# Shaping a nanobody against a DUF4279 protein

The target is a DUF4279 domain-containing protein from Paraburkholderia, or possibly one domain of it. The site spans several strands and adjoining loops, mixing aromatic and charged side chains.

Target sequence: MSACARTYVTLCIYGSDADTMNRMADEIKMSPTRTSNKNGLLGWFFDTKELDSVDVADHLDLLLRELEAYGVDMKKIKEMGCWYRTYCFWSSVSGNGGPALGPKQMAALASLDMELHFDLWFDPPEEE

Starting nanobody: EVQLVESGGGLVQAGGSLRLSCVASGINSFRLFIAWYRQPPGNERDWVATIFGGETFYADSVKGRFTVSRDNAKNTLYLQMNSLEPEDTATYYCWDEFLDIWGQGTLVTVSS

Folding the sequences together gives this model.
Amino acid sequence: MSACARTYVTLCIYGSDADTMNRMADEIKMSPTRTSNKNGLLGWFFDTKELDSVDVADHLDLLLRELEAYGVDMKKIKEMGCWYRTYCFWSSVSGNGGPALGPKQMAALASLDMELHFDLWFDPPEEE
Amino acid sequence: EVQLVESGGGLVQAGGSLRLSCVASGINSFRLFIAWYRQPPGNERDWVATIFGGETFYADSVKGRFTVSRDNAKNTLYLQMNSLEPEDTATYYCWDEFLDIWGQGTLVTVSS
């Protein structure tokens, strides 16, 4: 029985001007699930929300496979003047527990110089 | 209830310095993605600076003059503004990306 009600990850890439973000989009070739422009702070996002899994490792493996499939070079993206991170949304069924990562996921994130930031929610909506 | 409160604004002469603070309340720890924005009179809010995962990023117009920093023990974000120019006159806001909330703002007026 999983302690997790819902989890997913989002690759977030940010930049400060449209020309830089356009070149980044041409380099990455992956289609984003969402983009944003918050008055000069531009964002490019790819999330794993469509994957029906409560295992964070599955969500990270999906993201990592997409990056590999498109040959994404995160070092080059950083050199273009962008910055990036991965968010992990994770919510508890019952108010305790937490996400778990294996050494394989941790090593892959480290090789990409990728921070993983957690958005953890422990007040689950029992009926909602 | 989570609130962001900016302080430290005021009137300063061109070439002067000022340090703004953004204090978060109602949360156990400060968020990892906090940004400063500013709204010049009669204009939209514009991004100024971000602190993200221990790294800092700046709009071109303030690079080299402004420095963002964070004191996790005080749950406070700072914006150090040096070499102020009249075009820096604005209401300065902090913004929390996770909650999509803004503070009430603090006015900075730079006189020539």

Numbering is sequential along each chain, without an antibody scheme. All structures and outcomes here are computed, so real binding may differ. Each trial makes replacements in the parent, the best binder so far.

## Trial 1: F33E, D100E

Q: Binder Phe33 rests against target Tyr14, Leu41 and Arg85, while Asp100 pairs with target Lys38. Is the variant predicted to bind better or worse?

A: About the same, so the parent stays. Glu33 forms a salt bridge with Arg85 and hydrogen-bonds to target Tyr87, perhaps offsetting the lost packing. Glu100 finds no lasting partner.

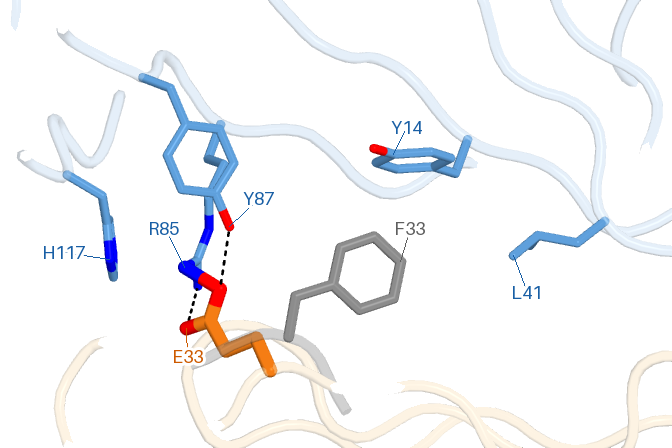
F33E near target Tyr14, Leu41, Arg85 and Tyr87, with the old side chain gray, the new orange and the target blue. The close-ups each come from a single predicted structure, whose polar contacts are dashed; the description keeps to bonds found in a majority of the models.

## Trial 2: L32I, F33W

Q: In the binder's CDR1, Leu32 touches target His117, and Phe33 meets Tyr14, Leu41 and Arg85. Which way does predicted binding move?

A: Downward, and no reliable pose emerges. Tryptophan may be too bulky, though isoleucine's branching could also matter.

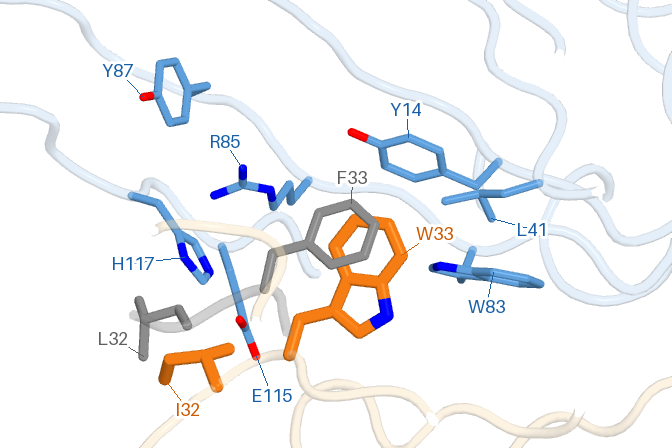
F33W and L32I near target Tyr14, Arg85 and His117.

## Trial 3: F52E, G53E, F57I

Q: In CDR2, Phe52 lies against target Trp83, Tyr84 and Arg85, Gly53 grazes Glu115 and His117, and Phe57 touches Trp83. What affinity change is expected?

A: A decrease, with the binder's placement uncertain. Two rings leave Trp83, and Glu53 may repel target Glu115.

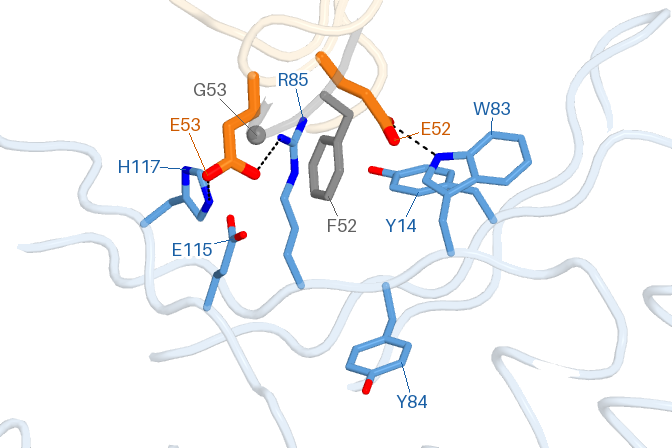
F52E and G53E near target Trp83, Arg85 and Glu115.

## Trial 4: F52A, F98R

Q: Binder Phe52 covers target Trp83, Tyr84 and Arg85, and CDR3's Phe98 leans on target Tyr87. Might poorer binding be expected?

A: No; predicted binding is similar, and the parent stays. Ala52 only brushes Trp83, suggesting that the ring is dispensable. Arg98 still lies against Tyr87, despite nearing the like-charged target Arg34.

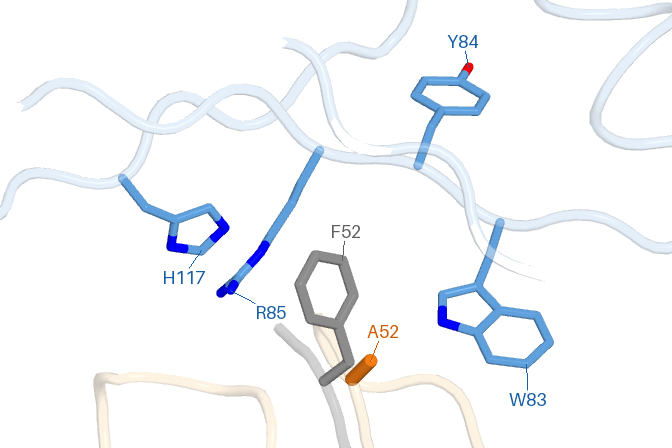
F52A near target Trp83, Tyr84 and Arg85.

## Trial 5: E97R, F98V

Q: Binder Glu97 pairs with target Arg85 and hydrogen-bonds to Tyr87, which Phe98 also touches. Would predicted binding be better or worse?

A: Worse, with no dependable pose. Reversing the charge probably sets arginine against Arg85, and valine offers Tyr87 less surface.

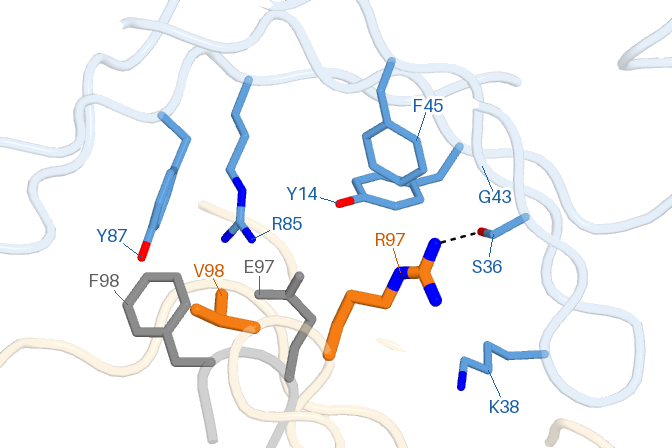
E97R and F98V near target Arg85 and Tyr87.

## Trial 6: R31Y, G53S

Q: Binder Arg31 skims target Asp119, and Gly53 skims Glu115 and His117. Where does predicted binding go?

A: Upward, making this the parent. Ser53 hydrogen-bonds to Glu115, while Tyr31 lightly touches target Arg85 and His117. A small hydroxyl plausibly suits the acidic neighbor, but either replacement could be responsible.

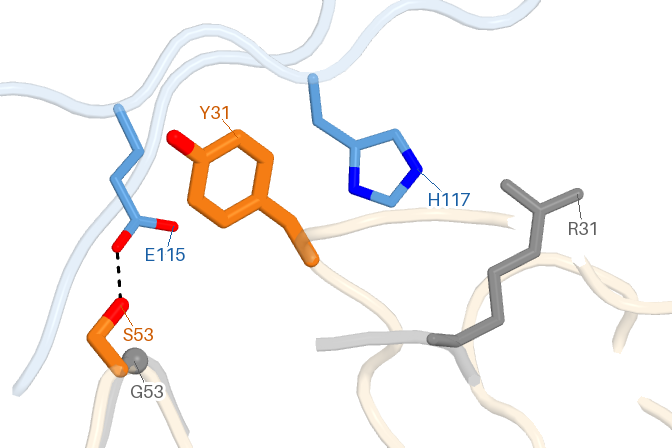
R31Y and G53S near target Glu115 and His117, with the old binder laid onto the new pose.

## Trial 7: F33K, F57L

Q: Binder Phe33 now contacts target Tyr14, Leu41, Trp83 and Arg85, and Phe57 also meets Trp83. How is affinity expected to change?

A: It falls sharply, and the pose is unresolved. Lysine probably fits badly in a largely hydrophobic patch beside positive Arg85.

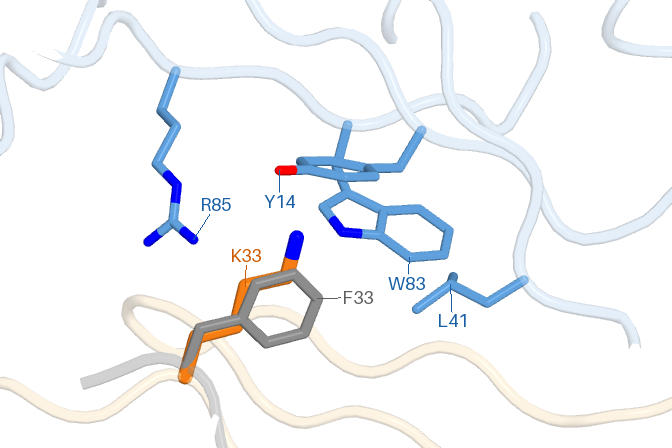
F33K near target Tyr14, Trp83 and Arg85, overlaid on the earlier pose.

## Trial 8: E55R, F57Y, F98G

Q: Binder Glu55 pairs with target Lys78, Phe57 touches Trp83, and Phe98 contacts Tyr87 and Asp119. Should we expect weaker binding?

A: Yes, it is predicted to weaken. Arg55 gains a salt bridge with target Glu115 but sits near Lys78. Tyr57 keeps Trp83, while Gly98 hardly reaches Tyr87. Contacts also shift elsewhere, with binder Trp47 leaving target Ser16 and Trp83. Lost packing and repulsion may outweigh the gains.

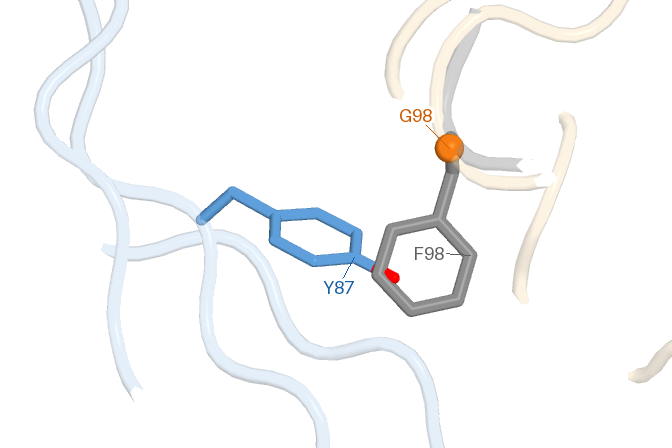
F98G near target Tyr87, with the old binder laid onto the new pose.

## Trial 9: Y31L, S53E

Q: Binder Tyr31 brushes target Arg85 and His117, and Ser53 hydrogen-bonds to Glu115. Is this variant modelled as better or worse?

A: Worse, without a trustworthy pose. As in trial 3, Glu53 may bring two negative charges together.

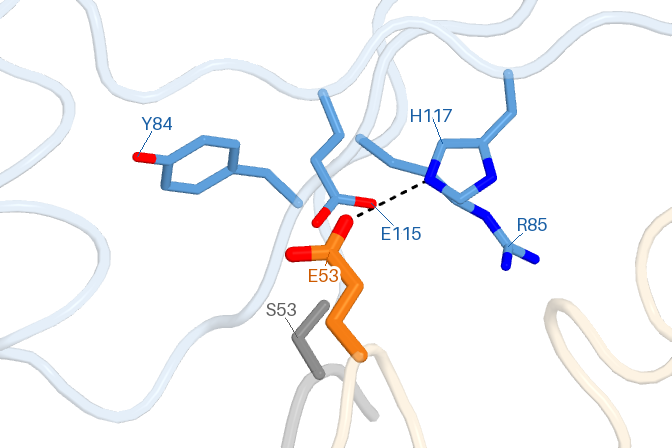
S53E near target Glu115 and His117.

## Trial 10: Y31F, F52M, S53Y

Q: Binder Tyr31 grazes target Arg85 and His117, Phe52 covers Trp83, Tyr84 and Arg85, and Ser53 bonds to Glu115. Which direction does computed binding take?

A: Steeply downward, with no clear placement. Since position 52 tolerated alanine earlier, crowding by Tyr53 or the missing hydroxyl at 31 may matter more.

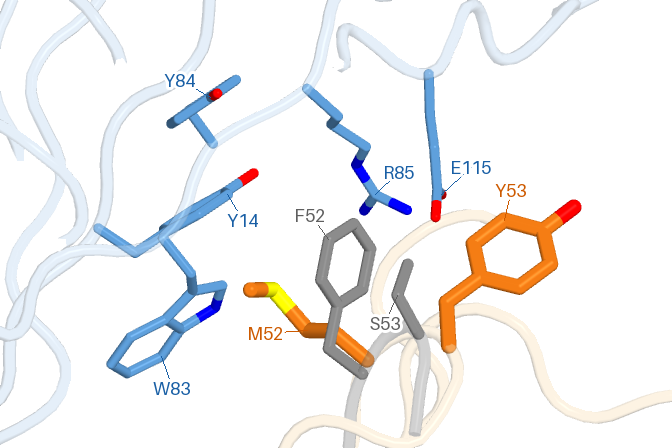
F52M and S53Y near target Trp83 and Glu115, overlaid on the earlier pose.

## Trial 11: Y31G, F57L

Q: Binder Tyr31 lightly contacts target Arg85 and His117, and Phe57 rests on Trp83. What is the expected affinity change?

A: A large decrease, and the pose is uncertain. Glycine may loosen CDR1, though Leu57, shared with trial 7, is also suspect.

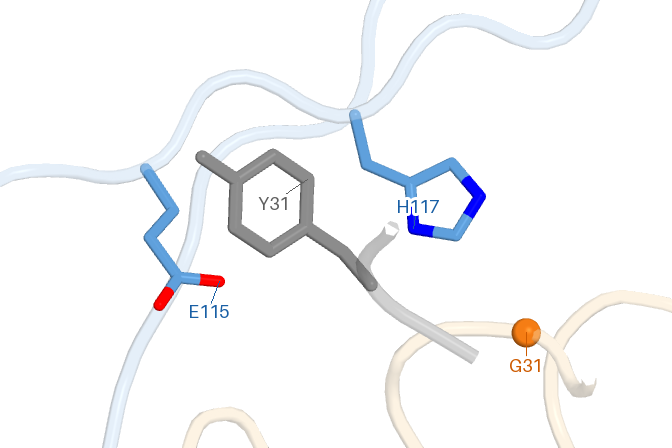
Y31G near target Glu115 and His117, overlaid on the earlier pose.

## Trial 12: S29T, L32A

Q: In this parent, neither Ser29 nor Leu32 of CDR1 touches the target consistently. Might the variant be expected to bind more poorly?

A: No; it is predicted to bind far better and becomes the parent. Thr29 makes no stable contact, and Ala32 just grazes target Arg85. These contacts don't explain the gain; the loop may simply settle more easily.

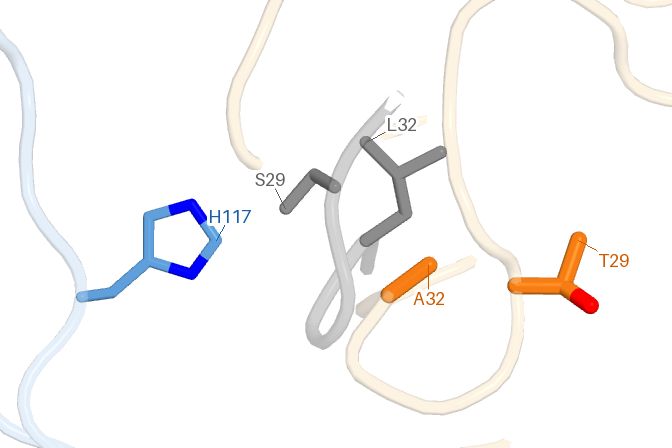
L32A and S29T near target His117.

## Trial 13: F57M, F98K

Q: Binder Phe57 touches target Trp83, while Phe98 now spans Tyr87, His117, Phe118 and Asp119. Would predicted binding be stronger or weaker?

A: Much weaker. Met57 keeps Trp83 and adds target Gly15 and Ser16. Lys98 trades the ring's packing for a salt bridge with Asp119, and binder Glu97 stops packing against Tyr87. That charge pair is probably a poor substitute for broad contact.

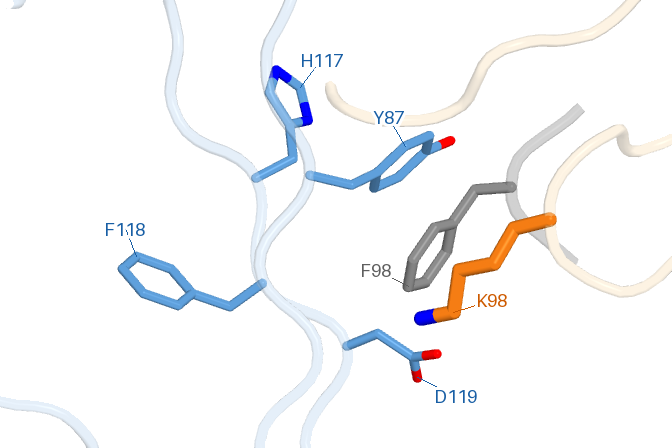
F98K near target Tyr87, His117, Phe118 and Asp119.

## Trial 14: F52A, E55F, F57M

Q: Binder Phe52 contacts target Trp83, Tyr84 and Arg85, Glu55 pairs with Lys78, and Phe57 meets Trp83. Which way does modelled binding move?

A: Upward, giving a new parent. Ala52 keeps Trp83, Phe55 lies across target Gly81, Cys82 and Trp83, and Met57 reaches Tyr14, Gly15 and Ser16. The trio appears to spread hydrophobic contact more widely. Met57's presence here also points to Lys98 as the likelier problem in trial 13.

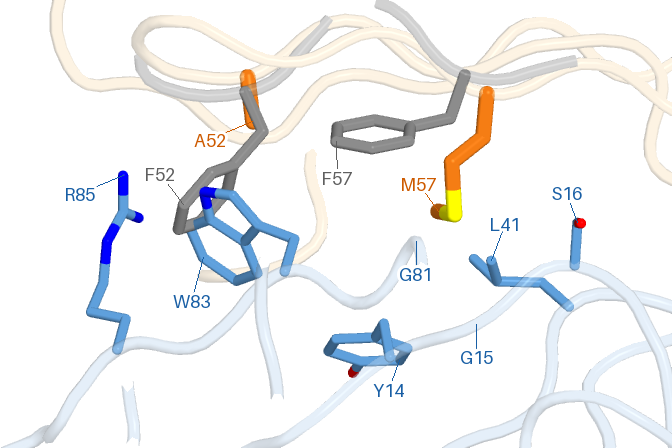
F57M and F52A near target Tyr14, Gly15, Ser16 and Trp83.

## Trial 15: Y31T, F33L

Q: Binder Tyr31 now hydrogen-bonds through its backbone to target Arg85, and Phe33 contacts Tyr14, Leu41 and Trp83. What change in affinity is predicted?

A: A decrease. Thr31 loses hold of the target, and Leu33 no longer reaches Leu41. Binder Glu97 swaps target Tyr87 for a salt bridge with Arg85. The smaller side chains probably fill the site less well.

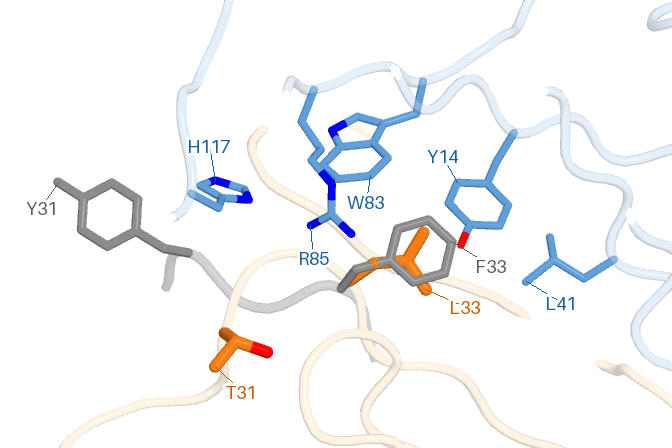
F33L and Y31T near target Tyr14, Leu41, Trp83 and Arg85.

## Trial 16: A32D, A52D

Q: Binder Ala32 skims target Arg85, and Ala52 sits against Trp83. Is poorer binding expected?

A: Yes, predicted binding is far poorer, with no settled pose. Burying a carboxylate against Trp83 is likely costly, and Asp32 may disturb CDR1.

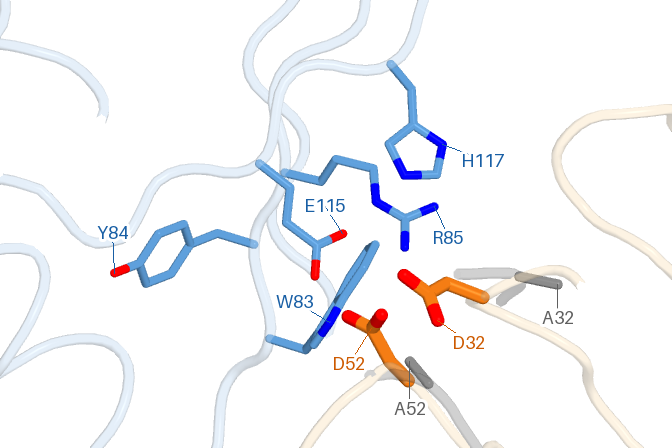
A32D and A52D near target Trp83 and Arg85, overlaid on the earlier pose.

## Trial 17: Y31N, F98V

Q: Binder Tyr31's backbone bonds to target Arg85, and Phe98 lies on Tyr87, Phe118 and Asp119. Is predicted binding better or worse?

A: Far worse, and the binder cannot be placed reliably. Valine is probably too short to span that surface, though losing Tyr31 may contribute.

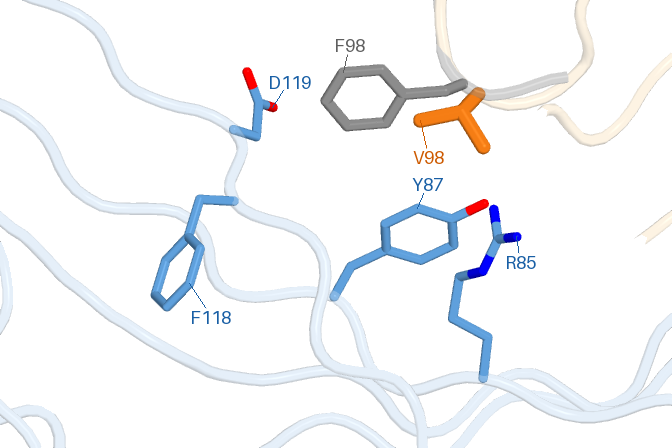
F98V near target Tyr87, Phe118 and Asp119, overlaid on the earlier pose.

## What this target wants

The best design comes from trial 14 and carries S29T, R31Y, L32A, F52A, G53S, E55F and F57M. It is predicted to bind far better than the start, with a confidently modelled interface.

Final nanobody: EVQLVESGGGLVQAGGSLRLSCVASGINTFYAFIAWYRQPPGNERDWVATIASGFTMYADSVKGRFTVSRDNAKNTLYLQMNSLEPEDTATYYCWDEFLDIWGQGTLVTVSS

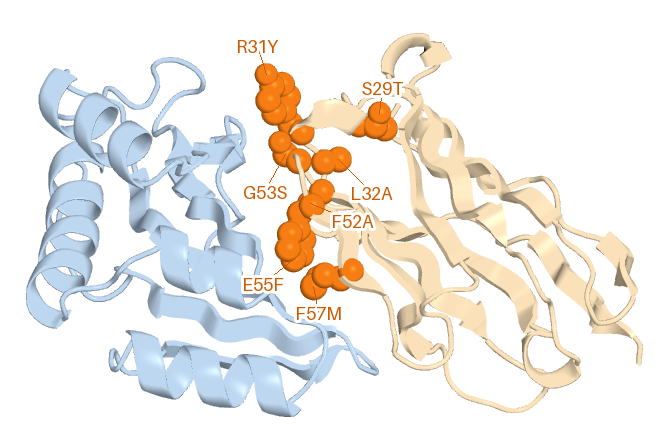
The final complex, with the target pale blue, the binder pale orange and changed side chains as orange spheres.

The predictions favor hydrophobic cover around target Tyr14 and Trp83, supplied by binder Phe33, Ala52, Phe55 and Met57. Position 98 favors a broad side chain, preferably phenylalanine, against target Tyr87, Phe118 and Asp119. In CDR1, they favor Tyr31 with Thr29 and a small Ala32. These preferences are inferred from combined replacements.

Polar anchors complete the modelled interface: binder Ser53 bonds to target Glu115, and Glu97 to Tyr14 and Tyr87. In the unchanged framework, Tyr37, Glu44, Arg45, Trp47 and Trp102 hold the target stretch from Lys38 to Leu41, helped by CDR3's Trp95.

The predictions discourage acids at binder positions 52 and 53, positive charge at 33 or 97, and valine, glycine or lysine at 98. A new salt bridge is no guarantee of better predicted binding when it costs packing.